Interviewer: The target is a CdiI immunity protein domain-containing protein from Bacillales, with this sequence: MKKNASLKHKYMEQEVSYENLKYFIESYFNWSMDFADLENLIEEFKSRELPAYVEGLTQEIEVINELKNWDNVQEFVYLYGQRNLNIKKIECIIELLLTKLHGDK

The starting minibinder is: SKEEEEAAEDRELTMKIMREVRASFQAGKDLEEILKKYLEKVKELKTLRALIVNLDLVKREAKKTGSPIIEKIYKELKAYVKEQEAKEKAQ

Predicted starting complex, target first:
């Protein structure tokens, strides 16, 4: 049955390294950038990076949105972005990333 | 493709550069020393795309901080990027 194969693929998705998210945080959303700049930083990422990197980040954010692993994202932002954001803000960051990466304005 | 390989190499180099800058700030090193080393490392990037990413970052830092040191680095990097753009156009 295809349902069992779907479960296997879901486990494989949980092994994603999130290298695109790490790169975005370290290179775009770093210690010097305000949270208020985030929307503009996402647009810069979309305009400057190769389409494969934009698609890779999109896939990682979709996995995060499916798994709702907010504590892991919070840890990434702390380690690579030098920010201690509460979970509510982490959820807002992911929602904004989903919206902007899917091409809404 | 060769462009994709160079882009991947430049992405990895950019992350290493940013980690070095962060570590130097945390170690209390001098801002001018940090930024001079940053500029030399950024000039090792192979693609115009990666250079522009870094130019935009420095531009935003200069505007946010008002730092004369960062503004000087911005102006030097901007001139370097314009030179690289001219070289690509001439090819």
């Amino acid at each position: 049955m295809k349902k069992n194969a779907s479960l296997k693929h879901k486990y494989m998705e949980q092994e994603v390294s999130y290298e695109n998210l790490k790169y975005f945080i370290e290179s775009y959303f770093n210690w010097s950038m305000d949270f208020a700049d985030l929307e503009n930083l996402i647009e810069e990422f979309k305009s400057r990076e190769l389409p494969a990197y934009v698609e890779g980040l999109t896939q990682e954010i979709e996995v995060i949105n499916e798994l709702k692993n907010w504590d892991n994202v919070q840890e990434f932002v702390y380690l690579y972005g030098q920010r201690n954001l509460n979970i509510k803000k982490i959820e807002c960051i992911i929602e904004l990333l989903l919206t902007k990466l899917h091409g809404d304005k | 493709s060769k462009e994709e390989e160079e882009a991947a190499e430049d992405r990895e180099l950019t992350m290493k550069i940013m980690r070095e800058v962060r570590a130097s700030f945390q170690a209390g090193k001098d801002l001018e020393e940090i930024l001079k080393k940053y500029l030399e490392k950024v000039k090792e990037l192979k693609t115009l795309r990666a250079l522009i990413v870094n130019l935009d970052l420095v531009k935003r830092e200069a505007k946010k901080t008002g730092s004369p040191i960062i503004e000087k680095i911005y102006k030097e990097l901007k001139a370097y990027v314009k030179e690289q753009e001219a070289k690509e156009k001439a090819q």

Designer: All structures and binding changes here are computed predictions, not experimental observations.

Interviewer: What does mutating binder Val53 to Tyr do?

Designer: It is predicted to weaken binding greatly. Val53, in helix 3, rests against target Tyr28 and Arg48, and the variant has no reliable bound arrangement. A bulky ring probably cannot fit where the small valine sits, so Val53 stays.

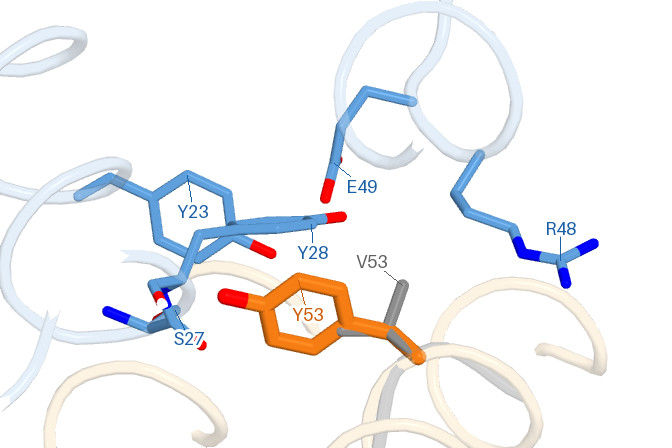
Val53 to Tyr is overlaid on the earlier pose, with the old side chain gray, the new one orange, and target residues including Tyr28 and Arg48 blue. Only one of the repeated predictions is pictured each time, with dashes for its possible hydrogen bonds; some don't hold up in repeat predictions, and the text doesn't count them.

Interviewer: And Arg60 to Asp, on the same helix?

Designer: That is expected to hurt badly. Arg60 lies against target Leu41 and forms a salt bridge with Glu44. The variant's placement is uncertain, but a short acid would plausibly lose that reach and repel the acidic surface.

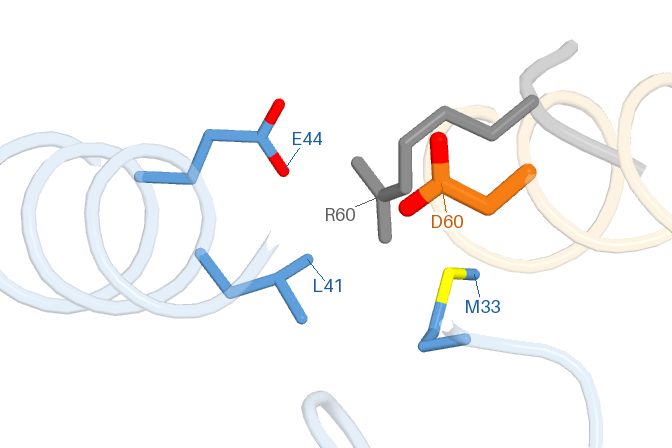
Arg60 to Asp is overlaid on the earlier pose beside target Met33, Leu41 and Glu44.

Interviewer: How about Lys64 to Leu?

Designer: It underperforms in silico. Lys64, further along helix 3, makes a salt bridge with target Asp34. No dependable complex emerges with leucine, perhaps because an uncharged side chain cannot replace that pairing.

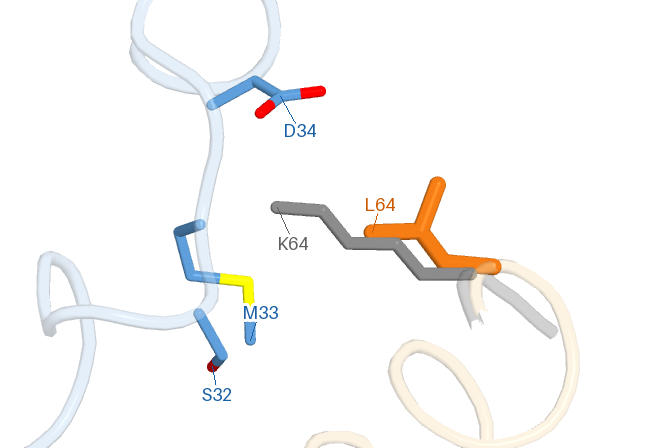
Lys64 to Leu is superimposed on the earlier pose near target Ser32, Met33 and Asp34.

Interviewer: In helix 1, what happens with Arg11 to Asn?

Designer: Predicted binding weakens sharply. Arg11 hydrogen-bonds to target Asn20 and the backbone of Glu19, while lying against Asn20, Tyr23 and Tyr53. The variant cannot be placed with confidence. Asparagine can donate hydrogen bonds too, but is probably too short to reach these partners.

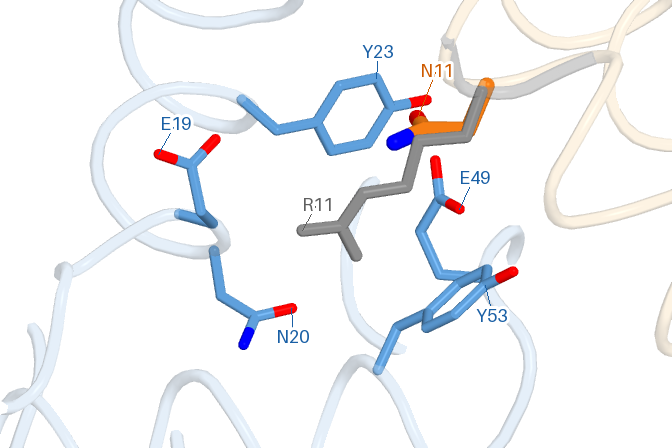
Arg11 to Asn is overlaid on the earlier pose among target Glu19, Asn20, Tyr23 and Tyr53.

Interviewer: What about Arg11 to Ile?

Designer: It is predicted to impair binding severely, and how it would dock is unresolved. Isoleucine offers the target tyrosines a nonpolar surface, but its short, branched side chain cannot hydrogen-bond. Hydrophobicity alone seems insufficient.

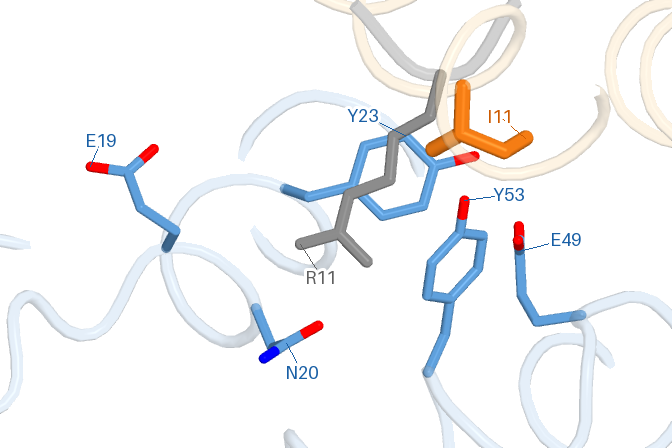
Arg11 to Ile is laid onto the earlier pose beside target Asn20, Tyr23 and Tyr53.

Interviewer: And Arg11 to Glu?

Designer: This variant underperforms heavily in silico, with no trustworthy pose. Glutamate replaces arginine's hydrogen-bond donors with acceptors, a likely mismatch for the backbone of target Glu19, and brings negative charge toward that acidic residue.

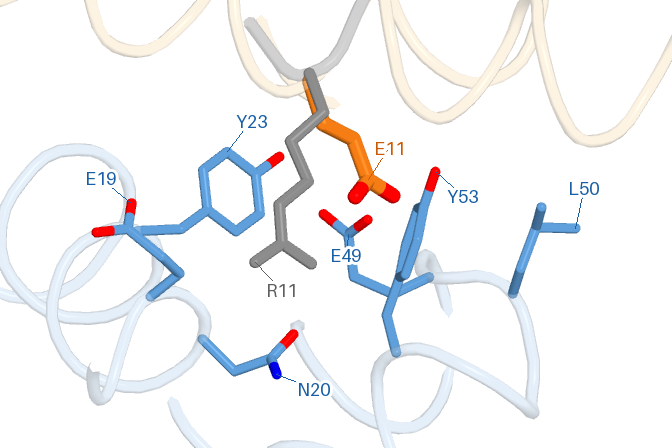
Arg11 to Glu is overlaid on the earlier pose near target Glu19, Asn20, Tyr23 and Glu49.

Interviewer: How does Arg19 to Ile fare?

Designer: It is expected to hurt a great deal. Binder Arg19, in helix 1, lies against target Glu26 and forms a salt bridge with it, though close to the positive Lys22. The variant's contacts are uncertain, but a branched, nonpolar residue may suit this charged patch poorly.

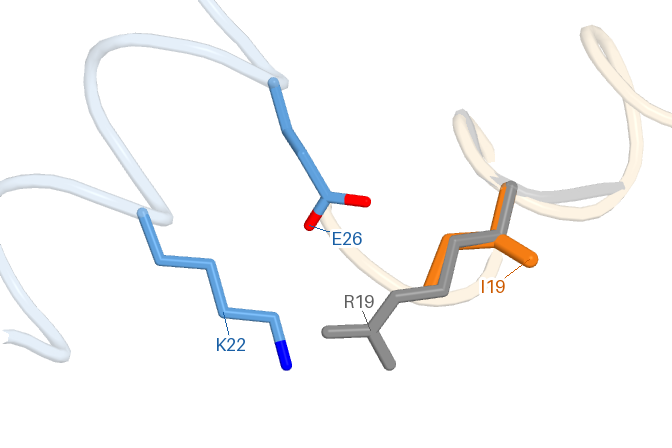
Arg19 to Ile is superimposed on the earlier pose beside target Lys22 and Glu26.

Interviewer: What does Arg11 to Ser give?

Designer: It is predicted to weaken binding drastically, leaving no convincing docked structure. A small hydroxyl presumably cannot both reach target Glu19 and Asn20 and cover the tyrosines. Together, the replacements suggest this site needs arginine's combination of length, charge and donors.

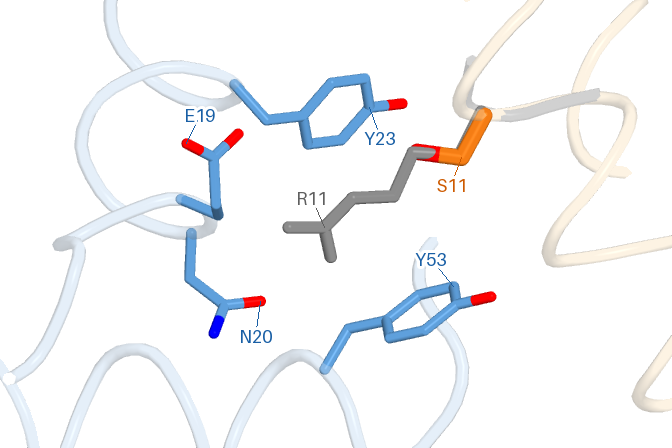
Arg11 to Ser is overlaid on the earlier pose among target Glu19, Asn20, Tyr23 and Tyr53.

Interviewer: And Thr14 to Tyr?

Designer: It underperforms by a wide margin in silico, so the starting design remains the incumbent. Thr14, in helix 1, touches target Tyr23. The variant's geometry is doubtful, but the larger ring may crowd that tyrosine.

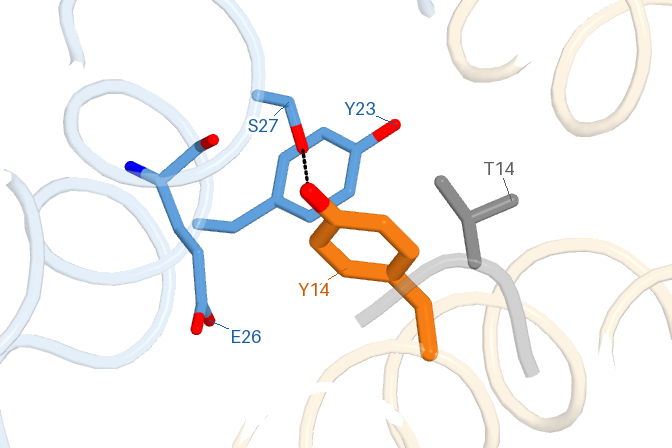
Thr14 to Tyr is shown with target Tyr23, Glu26 and Ser27.

Interviewer: What about Ile52 to Lys, in helix 3?

Designer: It is predicted to improve binding, and the variant becomes the incumbent. Lysine rests against target Arg48 as isoleucine does, but brings like charges together, so the local contacts do not explain the gain. Elsewhere, binder Arg22 acquires a hydrogen bond to target Asn30, which may contribute.

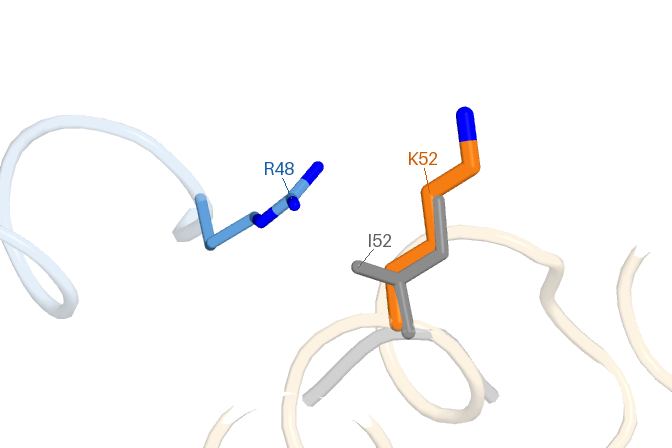
Ile52 to Lys is shown beside target Arg48.

Interviewer: How does Glu61 to Met compare?

Designer: It outperforms the incumbent in silico and is kept alongside Lys52. Before this mutation, Glu61 in helix 3 touches target Trp31; methionine lies against both Trp31 and Ser32. A flexible, nonpolar side chain plausibly suits this loop's tryptophan better than an acid does.

Binder Leu57, Arg60 and Lys64 also gain contact with target Ser27, Met33 and Trp31, respectively, and Arg19 is no longer near target Lys22. In exchange, binder Met18 leaves Trp31 and Arg22 loses its bond to Asn30.

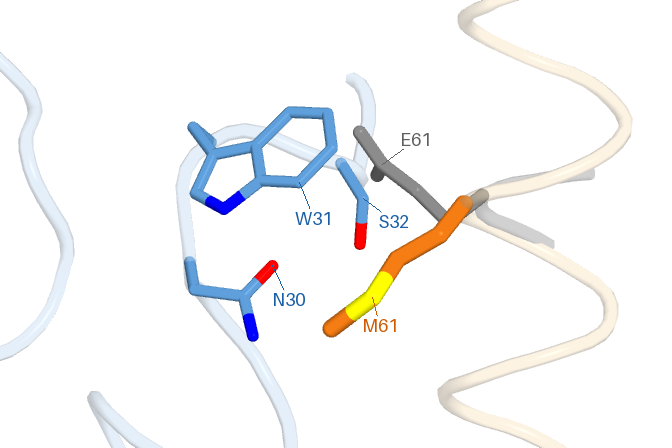
Glu61 to Met is shown near target Asn30, Trp31 and Ser32, with the old binder laid onto the new pose.

Interviewer: And Leu57 to Asn?

Designer: That is expected to hurt, so leucine stays. This helix 3 residue goes from touching target Ser27 to hydrogen-bonding with its backbone and meeting Trp31. Binder Met18 and Tyr38 also reach Trp31, but Lys64 and Thr65 lose it, Arg60 leaves target Met33, and Arg19 again approaches target Lys22. The new bond may not repay the cost of shielding a polar amide from water and rearranging its neighbours.

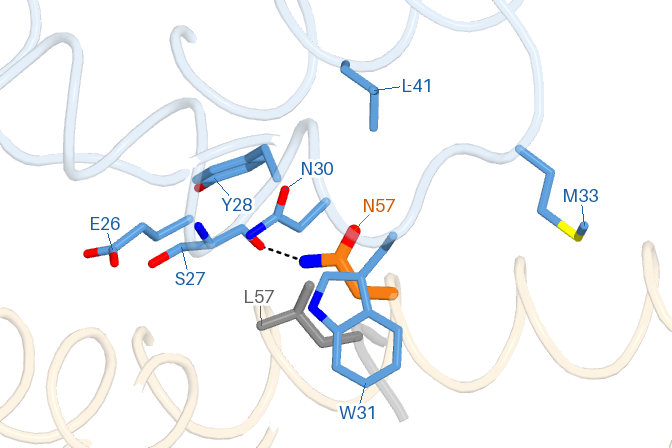
Leu57 to Asn is shown with target Ser27, Trp31 and Met33.

Interviewer: What happens with Met15 to Gln?

Designer: Predicted binding is essentially unchanged, and the incumbent stands. Met15, in helix 1, lies against target Lys22 and Tyr23. Glutamine keeps Tyr23 and trades the Lys22 contact for a hydrogen bond to Glu26, apparently an even exchange between side chains of similar length.

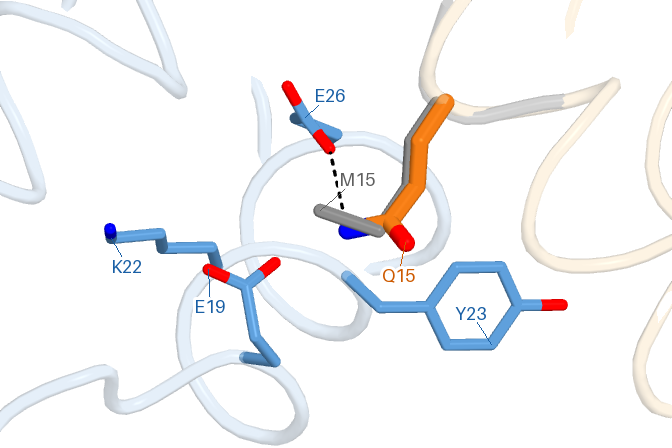
Met15 to Gln is shown with target Lys22, Tyr23 and Glu26.

Interviewer: And Arg19 to Asn?

Designer: It performs about equally in silico and is not carried forward. The salt bridge to target Glu26 and contact with Tyr80 give way to a hydrogen bond with Lys22. Binder Met15 and Val53 pick up target Glu19 and Tyr28, while binder Arg22, Arg49 and Leu57 lose target Gln82, Leu50 and Ser27, respectively. Arg22 also nears the like charge of target Lys22. Set beside the isoleucine result, this suggests polarity matters more here than the salt bridge itself.

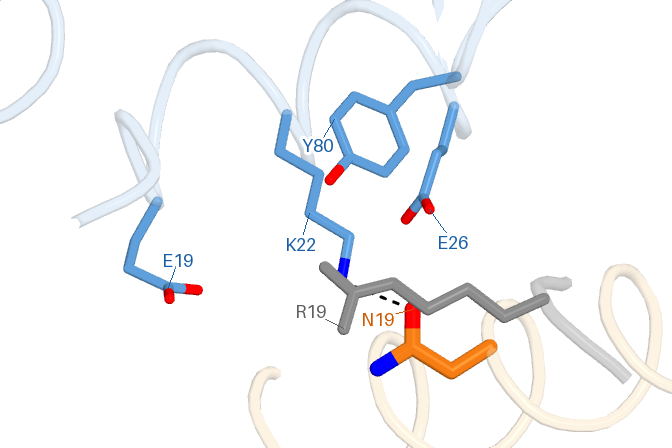
Arg19 to Asn is shown with target Lys22, Glu26 and Tyr80.

Interviewer: What does Lys52 to Phe do?

Designer: It is expected to make little difference, so Lys52 stays. Either side chain only grazes target Arg48 in this setting. Since an aromatic ring does about as well, the earlier gain probably does not depend on lysine's charge.

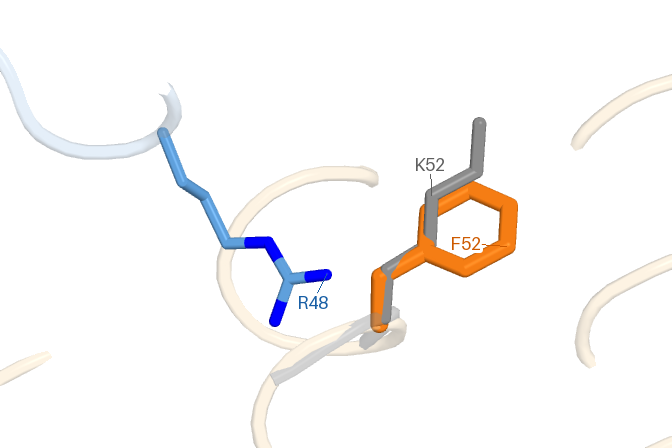
Lys52 to Phe is shown beside target Arg48.

Interviewer: How about Asn54 to Arg?

Designer: It is predicted to strengthen binding and is kept. Asn54, in helix 3, has no consistent contact with the target, whereas arginine hydrogen-bonds to the backbone of target Ser27, presumably thanks to its longer reach. Binder Val21 and Arg22 also settle against target Trp31.

These gains appear to outweigh the costs. Binder Arg22 and Arg60 lose their salt bridges to target Glu26 and Glu44, respectively, Leu57 leaves Ser27, and Arg19 sits near target Lys22 again.

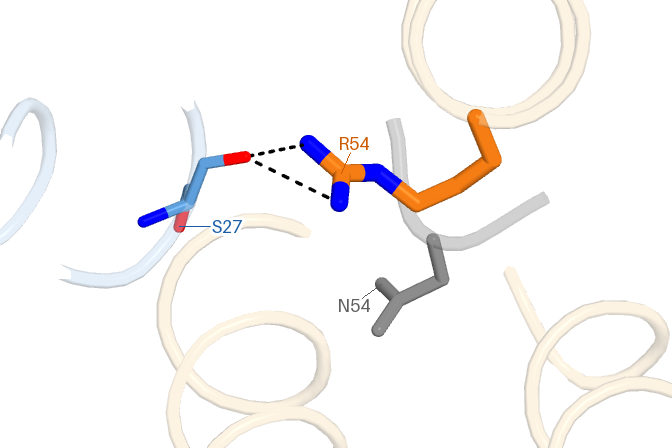
Asn54 to Arg is shown beside target Ser27.

Interviewer: Which design comes out best overall?

Designer: The one combining Ile52 to Lys, Glu61 to Met and Asn54 to Arg, which far outperforms the start in silico and has a confidently predicted interface. Its sequence is: SKEEEEAAEDRELTMKIMREVRASFQAGKDLEEILKKYLEKVKELKTLRALKVRLDLVKRMAKKTGSPIIEKIYKELKAYVKEQEAKEKAQ

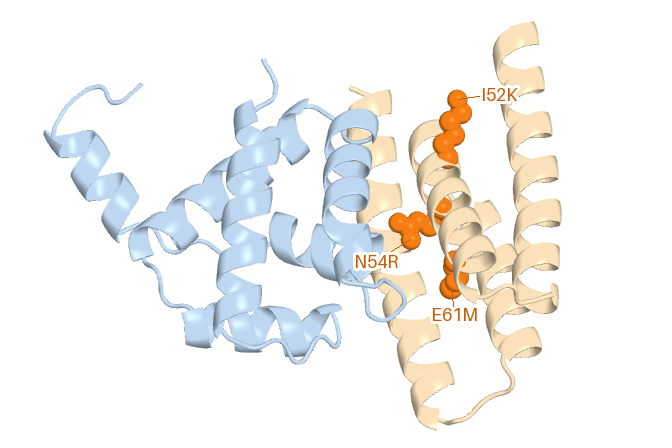
The whole final complex shows the target pale blue, the binder pale orange, and side chains that differ from the start as orange spheres.

Interviewer: So what does this target want from a binder?

Designer: On binder helix 1, the predictions favor arginine at position 11, reaching target Glu19 and Asn20 while lying against Tyr23 and Tyr53. They favor a small residue at 14 and a polar one at 19, and accept methionine or glutamine at 15. In the final model, binder Val21, Arg22 and Phe25 cover target Trp31.

On helix 3, they favor compact valine at 53 against target Tyr28 and Arg48, a long hydrogen-bond donor at 54 for the Ser27 backbone, and nonpolar leucine at 57, which ends up against Met33. Positive residues at 60 and 64 suit the target's acidic patch, where both finally pair with Asp37, and Lys64 also with Asp34. Methionine is preferred to glutamate at 61, although its direct contacts do not persist in the final model, and position 52 takes lysine or phenylalanine.

The predictions argue against replacing Arg11, putting bulky rings at 14 or 53, placing a branched hydrophobe at 19 or a polar amide at 57, and giving up the positive charge at 60 or 64.